Student: The target is the 16S rRNA processing protein RimM from Coprothermobacter: MQVKRNVVVKGIVTPWLKEDLKSKANALIKQTEIEMQTLERQLRQLSVMVPGENDAQKNLVRQQLQMELNDRETLVRQLRSDMANIDKLEDGEEVVYAVLEGYVEVQPGDRFEEKVNKAEIVIKDGEVVELRNA

The starting minibinder is: SRLERLKERLPSLRFFLASLESHGDDLDAIEAALEERVAASPGVFEAALEILLRMFRRAAREIEREEREER

Folding the sequences together gives this model.
Amino acid sequence: MQVKRNVVVKGIVTPWLKEDLKSKANALIKQTEIEMQTLERQLRQLSVMVPGENDAQKNLVRQQLQMELNDRETLVRQLRSDMANIDKLEDGEEVVYAVLEGYVEVQPGDRFEEKVNKAEIVIKDGEVVELRNA
Amino acid sequence: SRLERLKERLPSLRFFLASLESHGDDLDAIEAALEERVAASPGVFEAALEILLRMFRRAAREIEREEREER
Repeated sequence: MQVKRNVVVKGIVTPWLKEDLKSKANALIKQTEIEMQTLERQLRQLSVMVPGENDAQKNLVRQQLQMELNDRETLVRQLRSDMANIDKLEDGEEVVYAVLEGYVEVQPGDRFEEKVNKAEIVIKDGEVVELRNA
Repeated sequence: SRLERLKERLPSLRFFLASLESHGDDLDAIEAALEERVAASPGVFEAALEILLRMFRRAAREIEREEREER
């Protein structure tokens, strides 16, 4: 019987992994900053609209845009902090790299929790080096 | 679709959301899957993932509210 499961990908910390994690974090920062520019433009557009017309509705939209902008500012600050901390990871340590969804065949005799909840792939320098509970 | 509307609102999550397409338009199932990934992933980006989860929840609530208002 096919059962859907999460598969945790763990990376062994190497100089390659550190640079890969930084590259991924920086890509997310860049996309998030593009989103922030759009939100900032929308907020500026609201500030030049005629006062008194639909003020309650404009205030609700302004509040929503500000909350979305705040979330993205918080995300960018967090990612920059994460990037600064990547060099502090100890070489040889395992860190979570990704989580995948997959299907697994479950049969009589299988250890259920190991089969569906404890699947891991270990990578080193981009290469799979170990499969756990495959 | 709800998933496409999420991708439009949250471009920064688009790769994560694409990996959850098997859940269809069920926002509760998508949220549960994302929560499970965050809980399974203590690590370098744990705090950033929590922020992304909060952004998802806000977007999902707004989609549901808009759908109620269209009725």

Tutor: All structures and outcomes here come from computer prediction, and none has been confirmed by experiment.

Student: What do the binder mutations V44→L and E62→Y do?

Tutor: V44, in a loop, rests against target I86 and L89, while E62, in helix 4, only grazes target Q64. This variant is a better predicted binder and becomes the template, the design that further mutations build on. L44 lies against target D82 and I86, and Y62 leans on Q64 and hydrogen bonds to it. Both larger side chains probably cover more surface, though their contributions can't be separated.

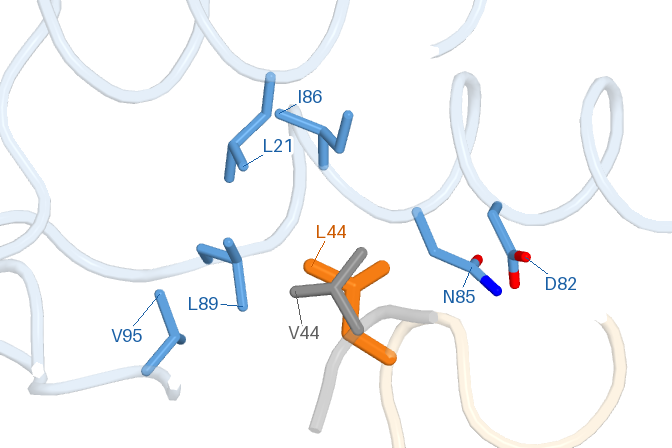
V44→L near target D82, I86 and L89, with the old side chain gray, the new one orange and target residues blue. Only one of the repeated predictions is pictured each time, with dashes for its possible hydrogen bonds; a bond that most other predictions lack is treated as absent in the text.

Student: What about A40→I with M55→E?

Tutor: A40, in helix 3, skims target V96 and V99, and M55, in helix 4, lies across target D71 and R72. The variant comes out far behind in the prediction, with no reliable placement on the target. Glutamate may be repelled by D71, or isoleucine may crowd the valines.

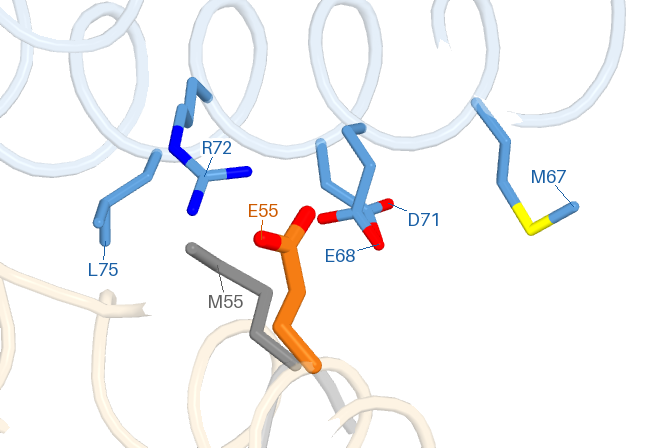
M55→E overlaid on the template's pose, near target D71 and R72.

Student: And A48→V with I51→D?

Tutor: Both are in helix 4, with A48 against target L79 and I51 nestled among target T74, L75 and Q78. This is a much poorer predicted binder, and its position is uncertain. Burying aspartate beside a leucine is probably costly, and valine may be too bulky.

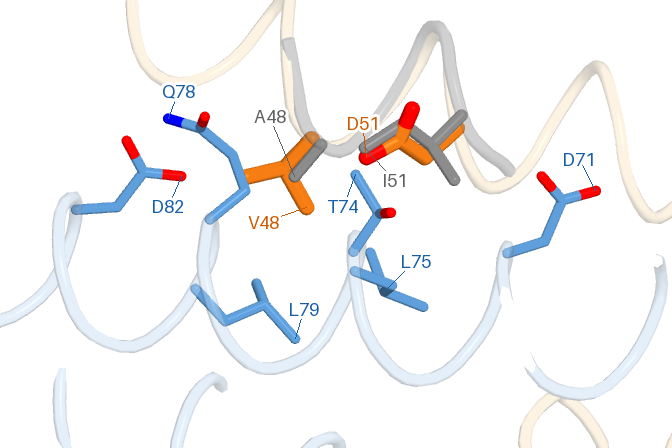
A48→V and I51→D overlaid on the template's pose, near target L75, Q78 and L79.

Student: Suppose L44→V is paired with F45→S?

Tutor: L44 touches target D82 and I86, and its loop neighbor F45 covers target A25, L79 and D82. The prediction puts this variant far behind and cannot dock it convincingly. The starting design docks with V44, so suspicion falls mainly on losing the aromatic ring.

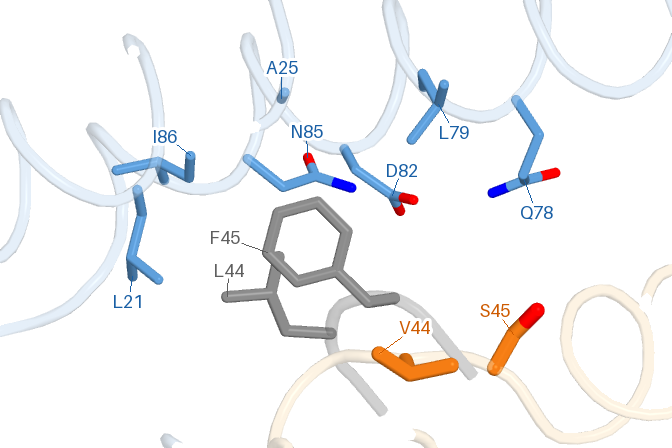
F45→S and L44→V overlaid on the template's pose, near target A25, L79, D82 and I86.

Student: How do A33→S and R58→V fare?

Tutor: A33, in helix 3, brushes target E101. R58, in helix 4, touches target M67 and forms salt bridges with E68 and D71, but sits near the positive R72. The variant comes out about level, so the template stays. S33 hydrogen bonds to E101, and V58 contacts only E68. Either the salt bridges add little, or the new bond and reduced repulsion offset their loss.

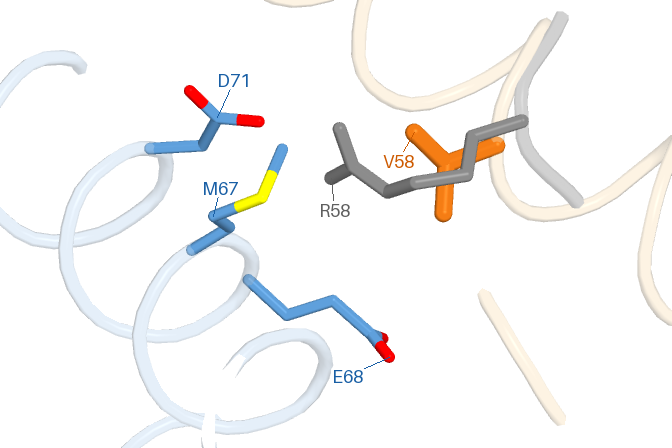
R58→V near target M67, E68 and D71.

Student: What happens with F45→N and A47→R?

Tutor: F45 sits against target A25, L79 and D82, and A47, in helix 4, meets target Q78. Predicted binding is much poorer, with no trustworthy arrangement. Polar asparagine is probably a poor substitute for the ring, although arginine could also crowd Q78.

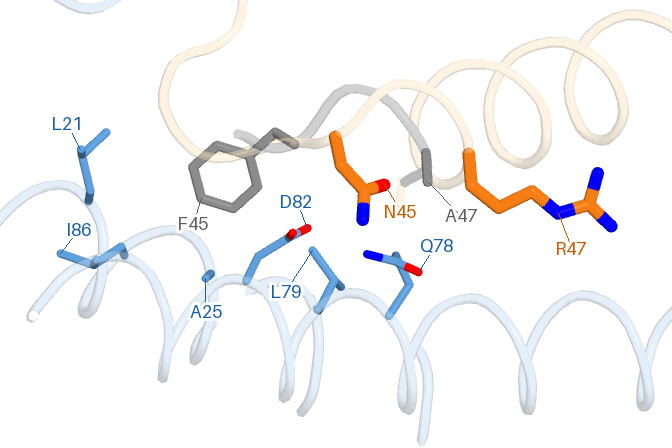
F45→N and A47→R overlaid on the template's pose, near target Q78, L79 and D82.

Student: And R37→A with L44→V?

Tutor: R37, in helix 3, lies along target V99, while L44 meets target D82 and I86. This variant comes out behind in the prediction. A37 scarcely reaches V96 and V99, and V44 touches target L89 instead. Shortening both side chains likely leaves less surface covered.

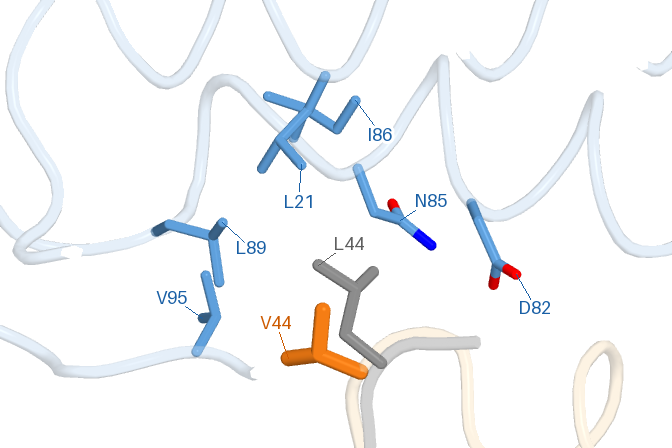
L44→V near target D82, I86 and L89.

Student: What about R37→Q with L44→A?

Tutor: The same contacts are at stake, with target V99 and with D82 and I86. The variant is a far poorer predicted binder, without a dependable pose. Alanine offers even less hydrophobic surface than valine, and glutamine may not replace arginine's long stem against V99.

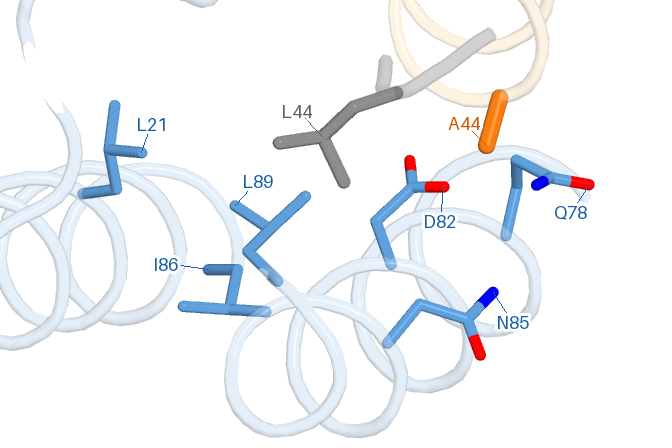
L44→A overlaid on the template's pose, near target D82, N85 and I86.

Student: How about M55→F and Y62→E?

Tutor: M55 spans target D71 and R72, and Y62 hydrogen bonds to target Q64. The pair falls behind in the prediction. F55 keeps those neighbors and adds target L75, but E62 loses the bond and sits near the negative target E68. Binder F15 and F16 also lose contact with target Q31 and L28, respectively. Charge repulsion or a shift caused by the rigid ring could be responsible.

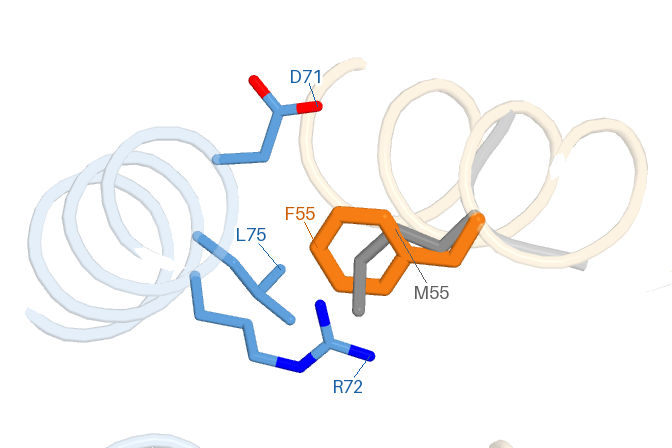
M55→F near target D71, R72 and L75.

Student: What do L10→F and F45→N give?

Tutor: L10, in a loop, lightly touches target E35 and R72, while F45 covers target A25, L79 and D82. The result is a much poorer predicted binder whose placement is unresolved. Every variant so far that makes position 45 polar fares this way, suggesting the ring is an anchor, though it never changes alone.

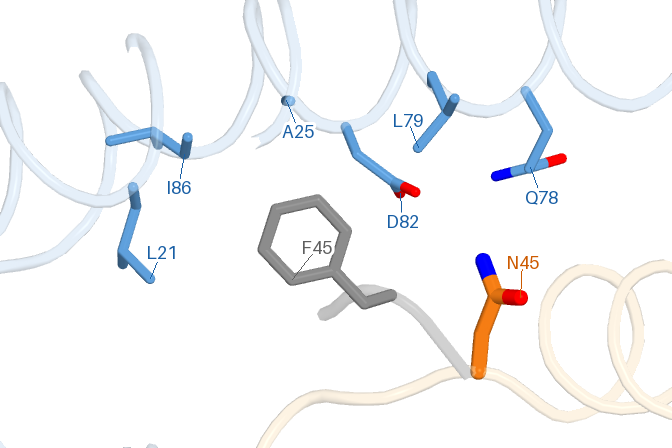
F45→N overlaid on the template's pose, near target A25, L79 and D82.

Student: And R9→Y with A40→G?

Tutor: R9, in helix 1, has a backbone hydrogen bond with target R72, and A40 skims target V96 and V99. This variant trails far behind in the prediction, with no clear docking site. Those modest contacts hardly explain it, but glycine may destabilize helix 3.

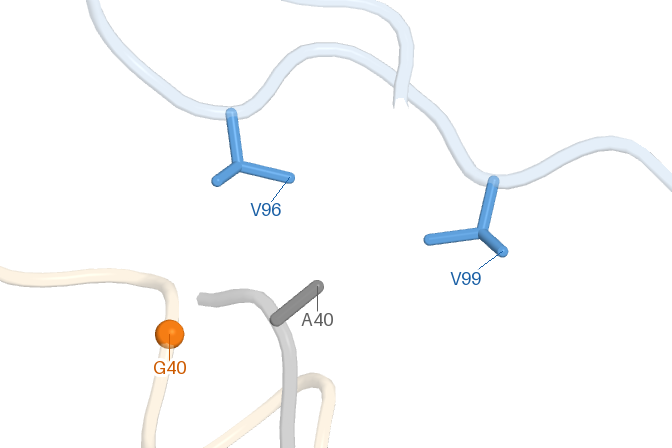
A40→G near target V96 and V99.

Student: What about S12→A and F16→D?

Tutor: Both are in helix 2, where S12 hydrogen bonds to target E35 and F16 rests on target L28. Predicted binding is far poorer, and the complex is uncertain. Alanine removes a hydrogen-bonding hydroxyl and aspartate puts charge against a leucine, so either could be costly.

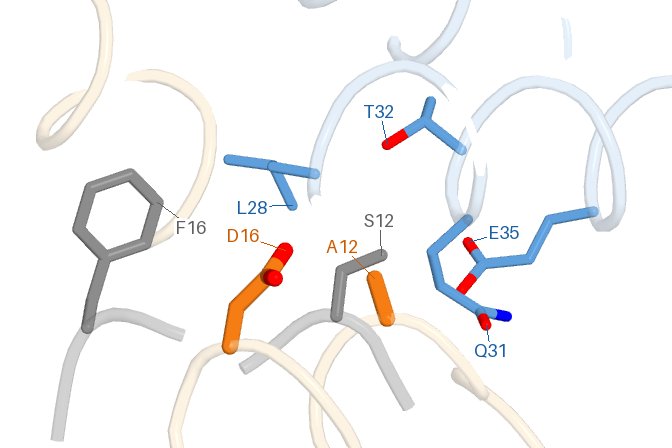
S12→A and F16→D overlaid on the template's pose, near target L28 and E35.

Student: Suppose A48→S comes with Y62→K?

Tutor: A48 touches target L79, and Y62 leans on and bonds to target Q64. The prediction is essentially unchanged, and the template stays. S48 keeps L79 and adds a hydrogen bond to target D82, while K62 only grazes Q64. Serine seems small enough to fit, and lysine avoids placing negative charge near target E68.

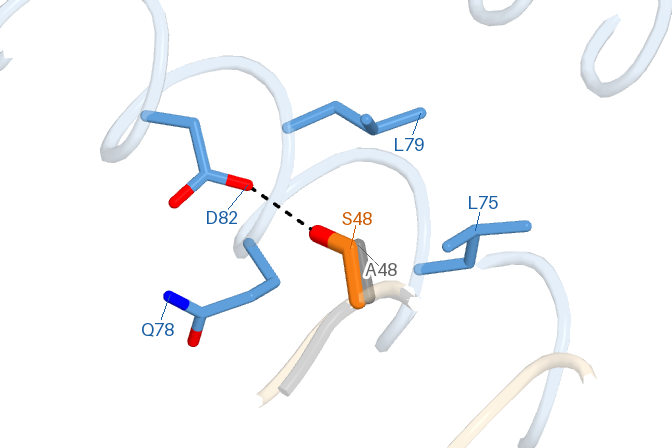
A48→S near target L79 and D82.

Student: How do L10→R and E36→D fare?

Tutor: L10 has only glancing contact with target E35 and R72, and E36, in helix 3, hydrogen bonds to target N6. This variant comes out ahead in the prediction and becomes the template. R10 forms a salt bridge with target E68, despite lying near R72, while D36 loses the bond to N6. Binder L44 also gains contact with target N85, and binder L52 with target L75. The salt bridge is a plausible cause, but neither mutation appears alone.

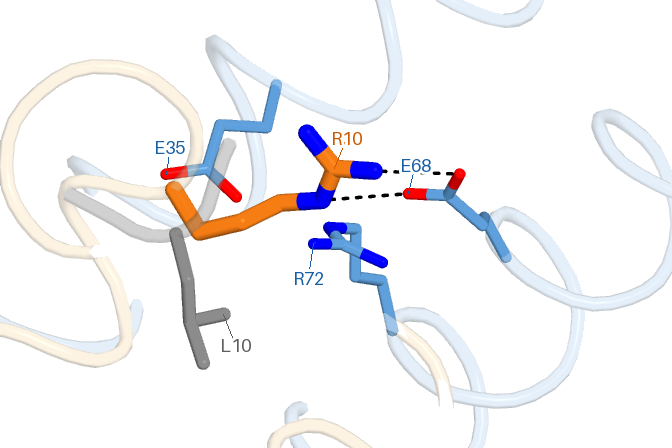
L10→R near target E35, E68 and R72.

Student: What about S22→T with R37→Q?

Tutor: S22, in a loop, just brushes target E101, and R37 lies along target V99. The variant is a much poorer predicted binder, with no settled pose. Both variants containing Q37 fall far behind, which hints that arginine matters, although the milder drop with A37 shows that length isn't the whole explanation.

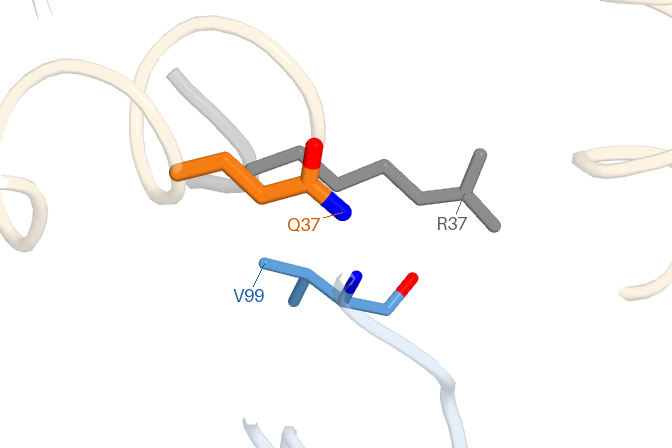
R37→Q overlaid on the template's pose, near target V99.

Student: And P11→R with R58→W?

Tutor: P11, in helix 2, fits against target Q31 and E35, while R58 touches target M67 and forms a salt bridge with D71. The prediction places this variant far behind and leaves its position in doubt. Since a variant with V58 holds level, tryptophan's bulk or the loss of proline seems a likelier cause than the missing salt bridge.

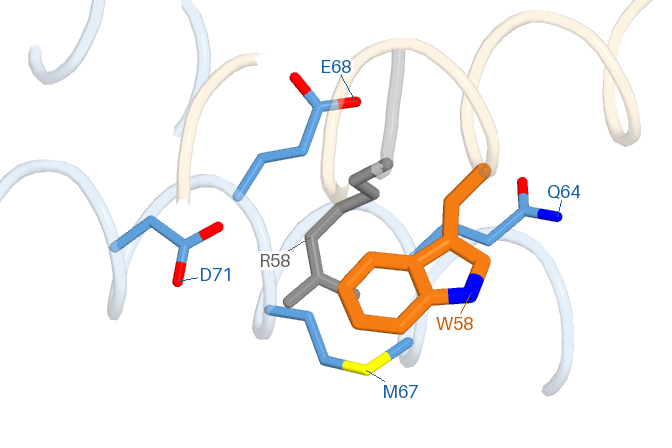
R58→W overlaid on the template's pose, near target M67, E68 and D71.

Student: What do L52→N and R58→Q do?

Tutor: L52, in helix 4, meets target L75, and R58 contacts target M67 and D71. This is a poorer predicted binder. N52 makes no lasting contact with the target, and Q58 trades the salt bridge for a hydrogen bond to D71. Losing the contact between the two leucines probably matters, though Q58 may contribute.

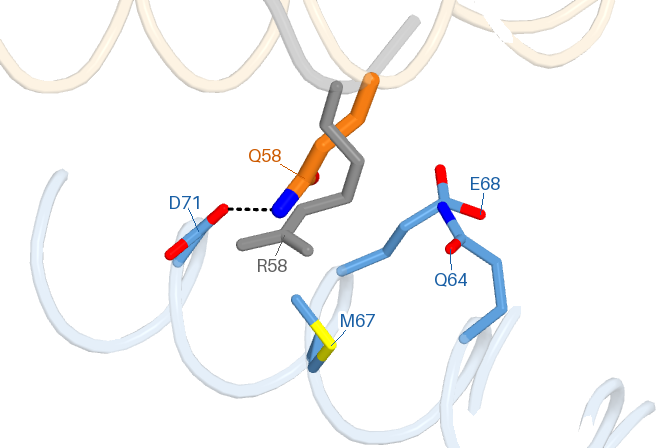
R58→Q near target M67 and D71.

Student: How about A48→H with R54→L?

Tutor: In this template, A48 sits loosely among target L75, Q78, L79 and D82, and R54, in helix 4, forms a salt bridge with target D71. The variant comes out far behind in the prediction, lacking a credible pose. Histidine may not fit where alanine and serine do, and leucine cannot pair with D71's charge.

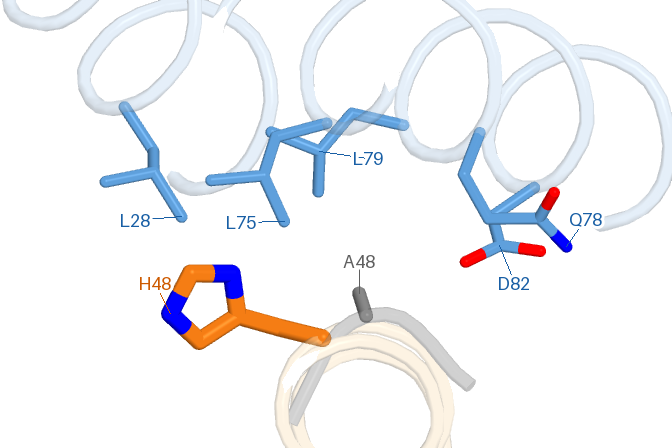
A48→H near target L75, Q78, L79 and D82.

Student: And P11→N with R54→K?

Tutor: P11 nestles against target Q31 and E35, and R54 pairs with target D71. Predicted binding is much poorer, and the docking is unreliable. Lysine keeps the charge, so arginine's forked tip may matter, or proline may be needed to shape helix 2.

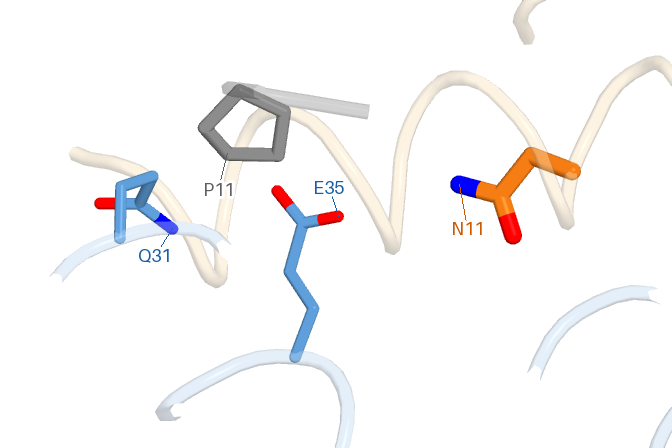
P11→N overlaid on the template's pose, near target Q31 and E35.

Student: Which design is best overall?

Tutor: The template carrying L10→R, E36→D, V44→L and E62→Y is a far better predicted binder than the start, with a confidently modelled interface. Its sequence is: SRLERLKERRPSLRFFLASLESHGDDLDAIEAALEDRVAASPGLFEAALEILLRMFRRAARYIEREEREER

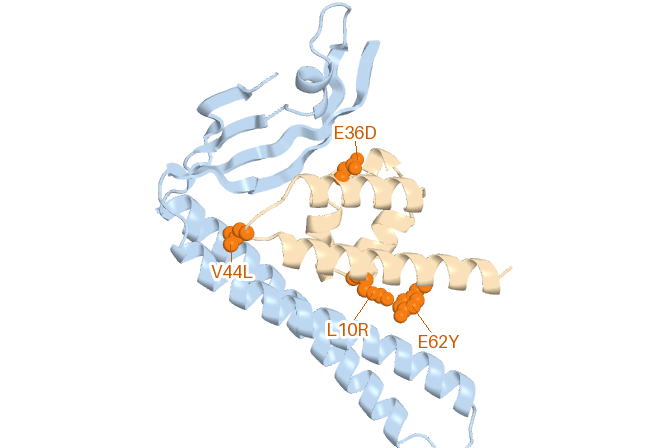
The final complex, with the target pale blue, the binder pale orange and side chains that differ from the start as orange spheres.

Student: What does this target want from a binder?

Tutor: Because the mutations come in pairs, preferences at single positions are inferences. The predictions favor hydrophobic side chains along the target's helices: binder F45 against L21 and D82, L44 beside N85, and I51, L52 and M55 around L75. Positions 40, 47 and 48 appear to suit small residues, such as alanine.

They also favor binder arginines facing the target's acidic residues, R54 at D71 and R10 at E68, while R58 seems more replaceable. Around the edges, binder P11 and S12 meet target Q31 and E35, binder R37 covers target V99, and binder Y62 rests on target Q64 and E68.

The predictions disfavor polar replacements at binder positions 16, 45, 51 and 52, negative charge at 55 or 62, bulk at 48, shortening L44, and replacing P11, R37 or R54.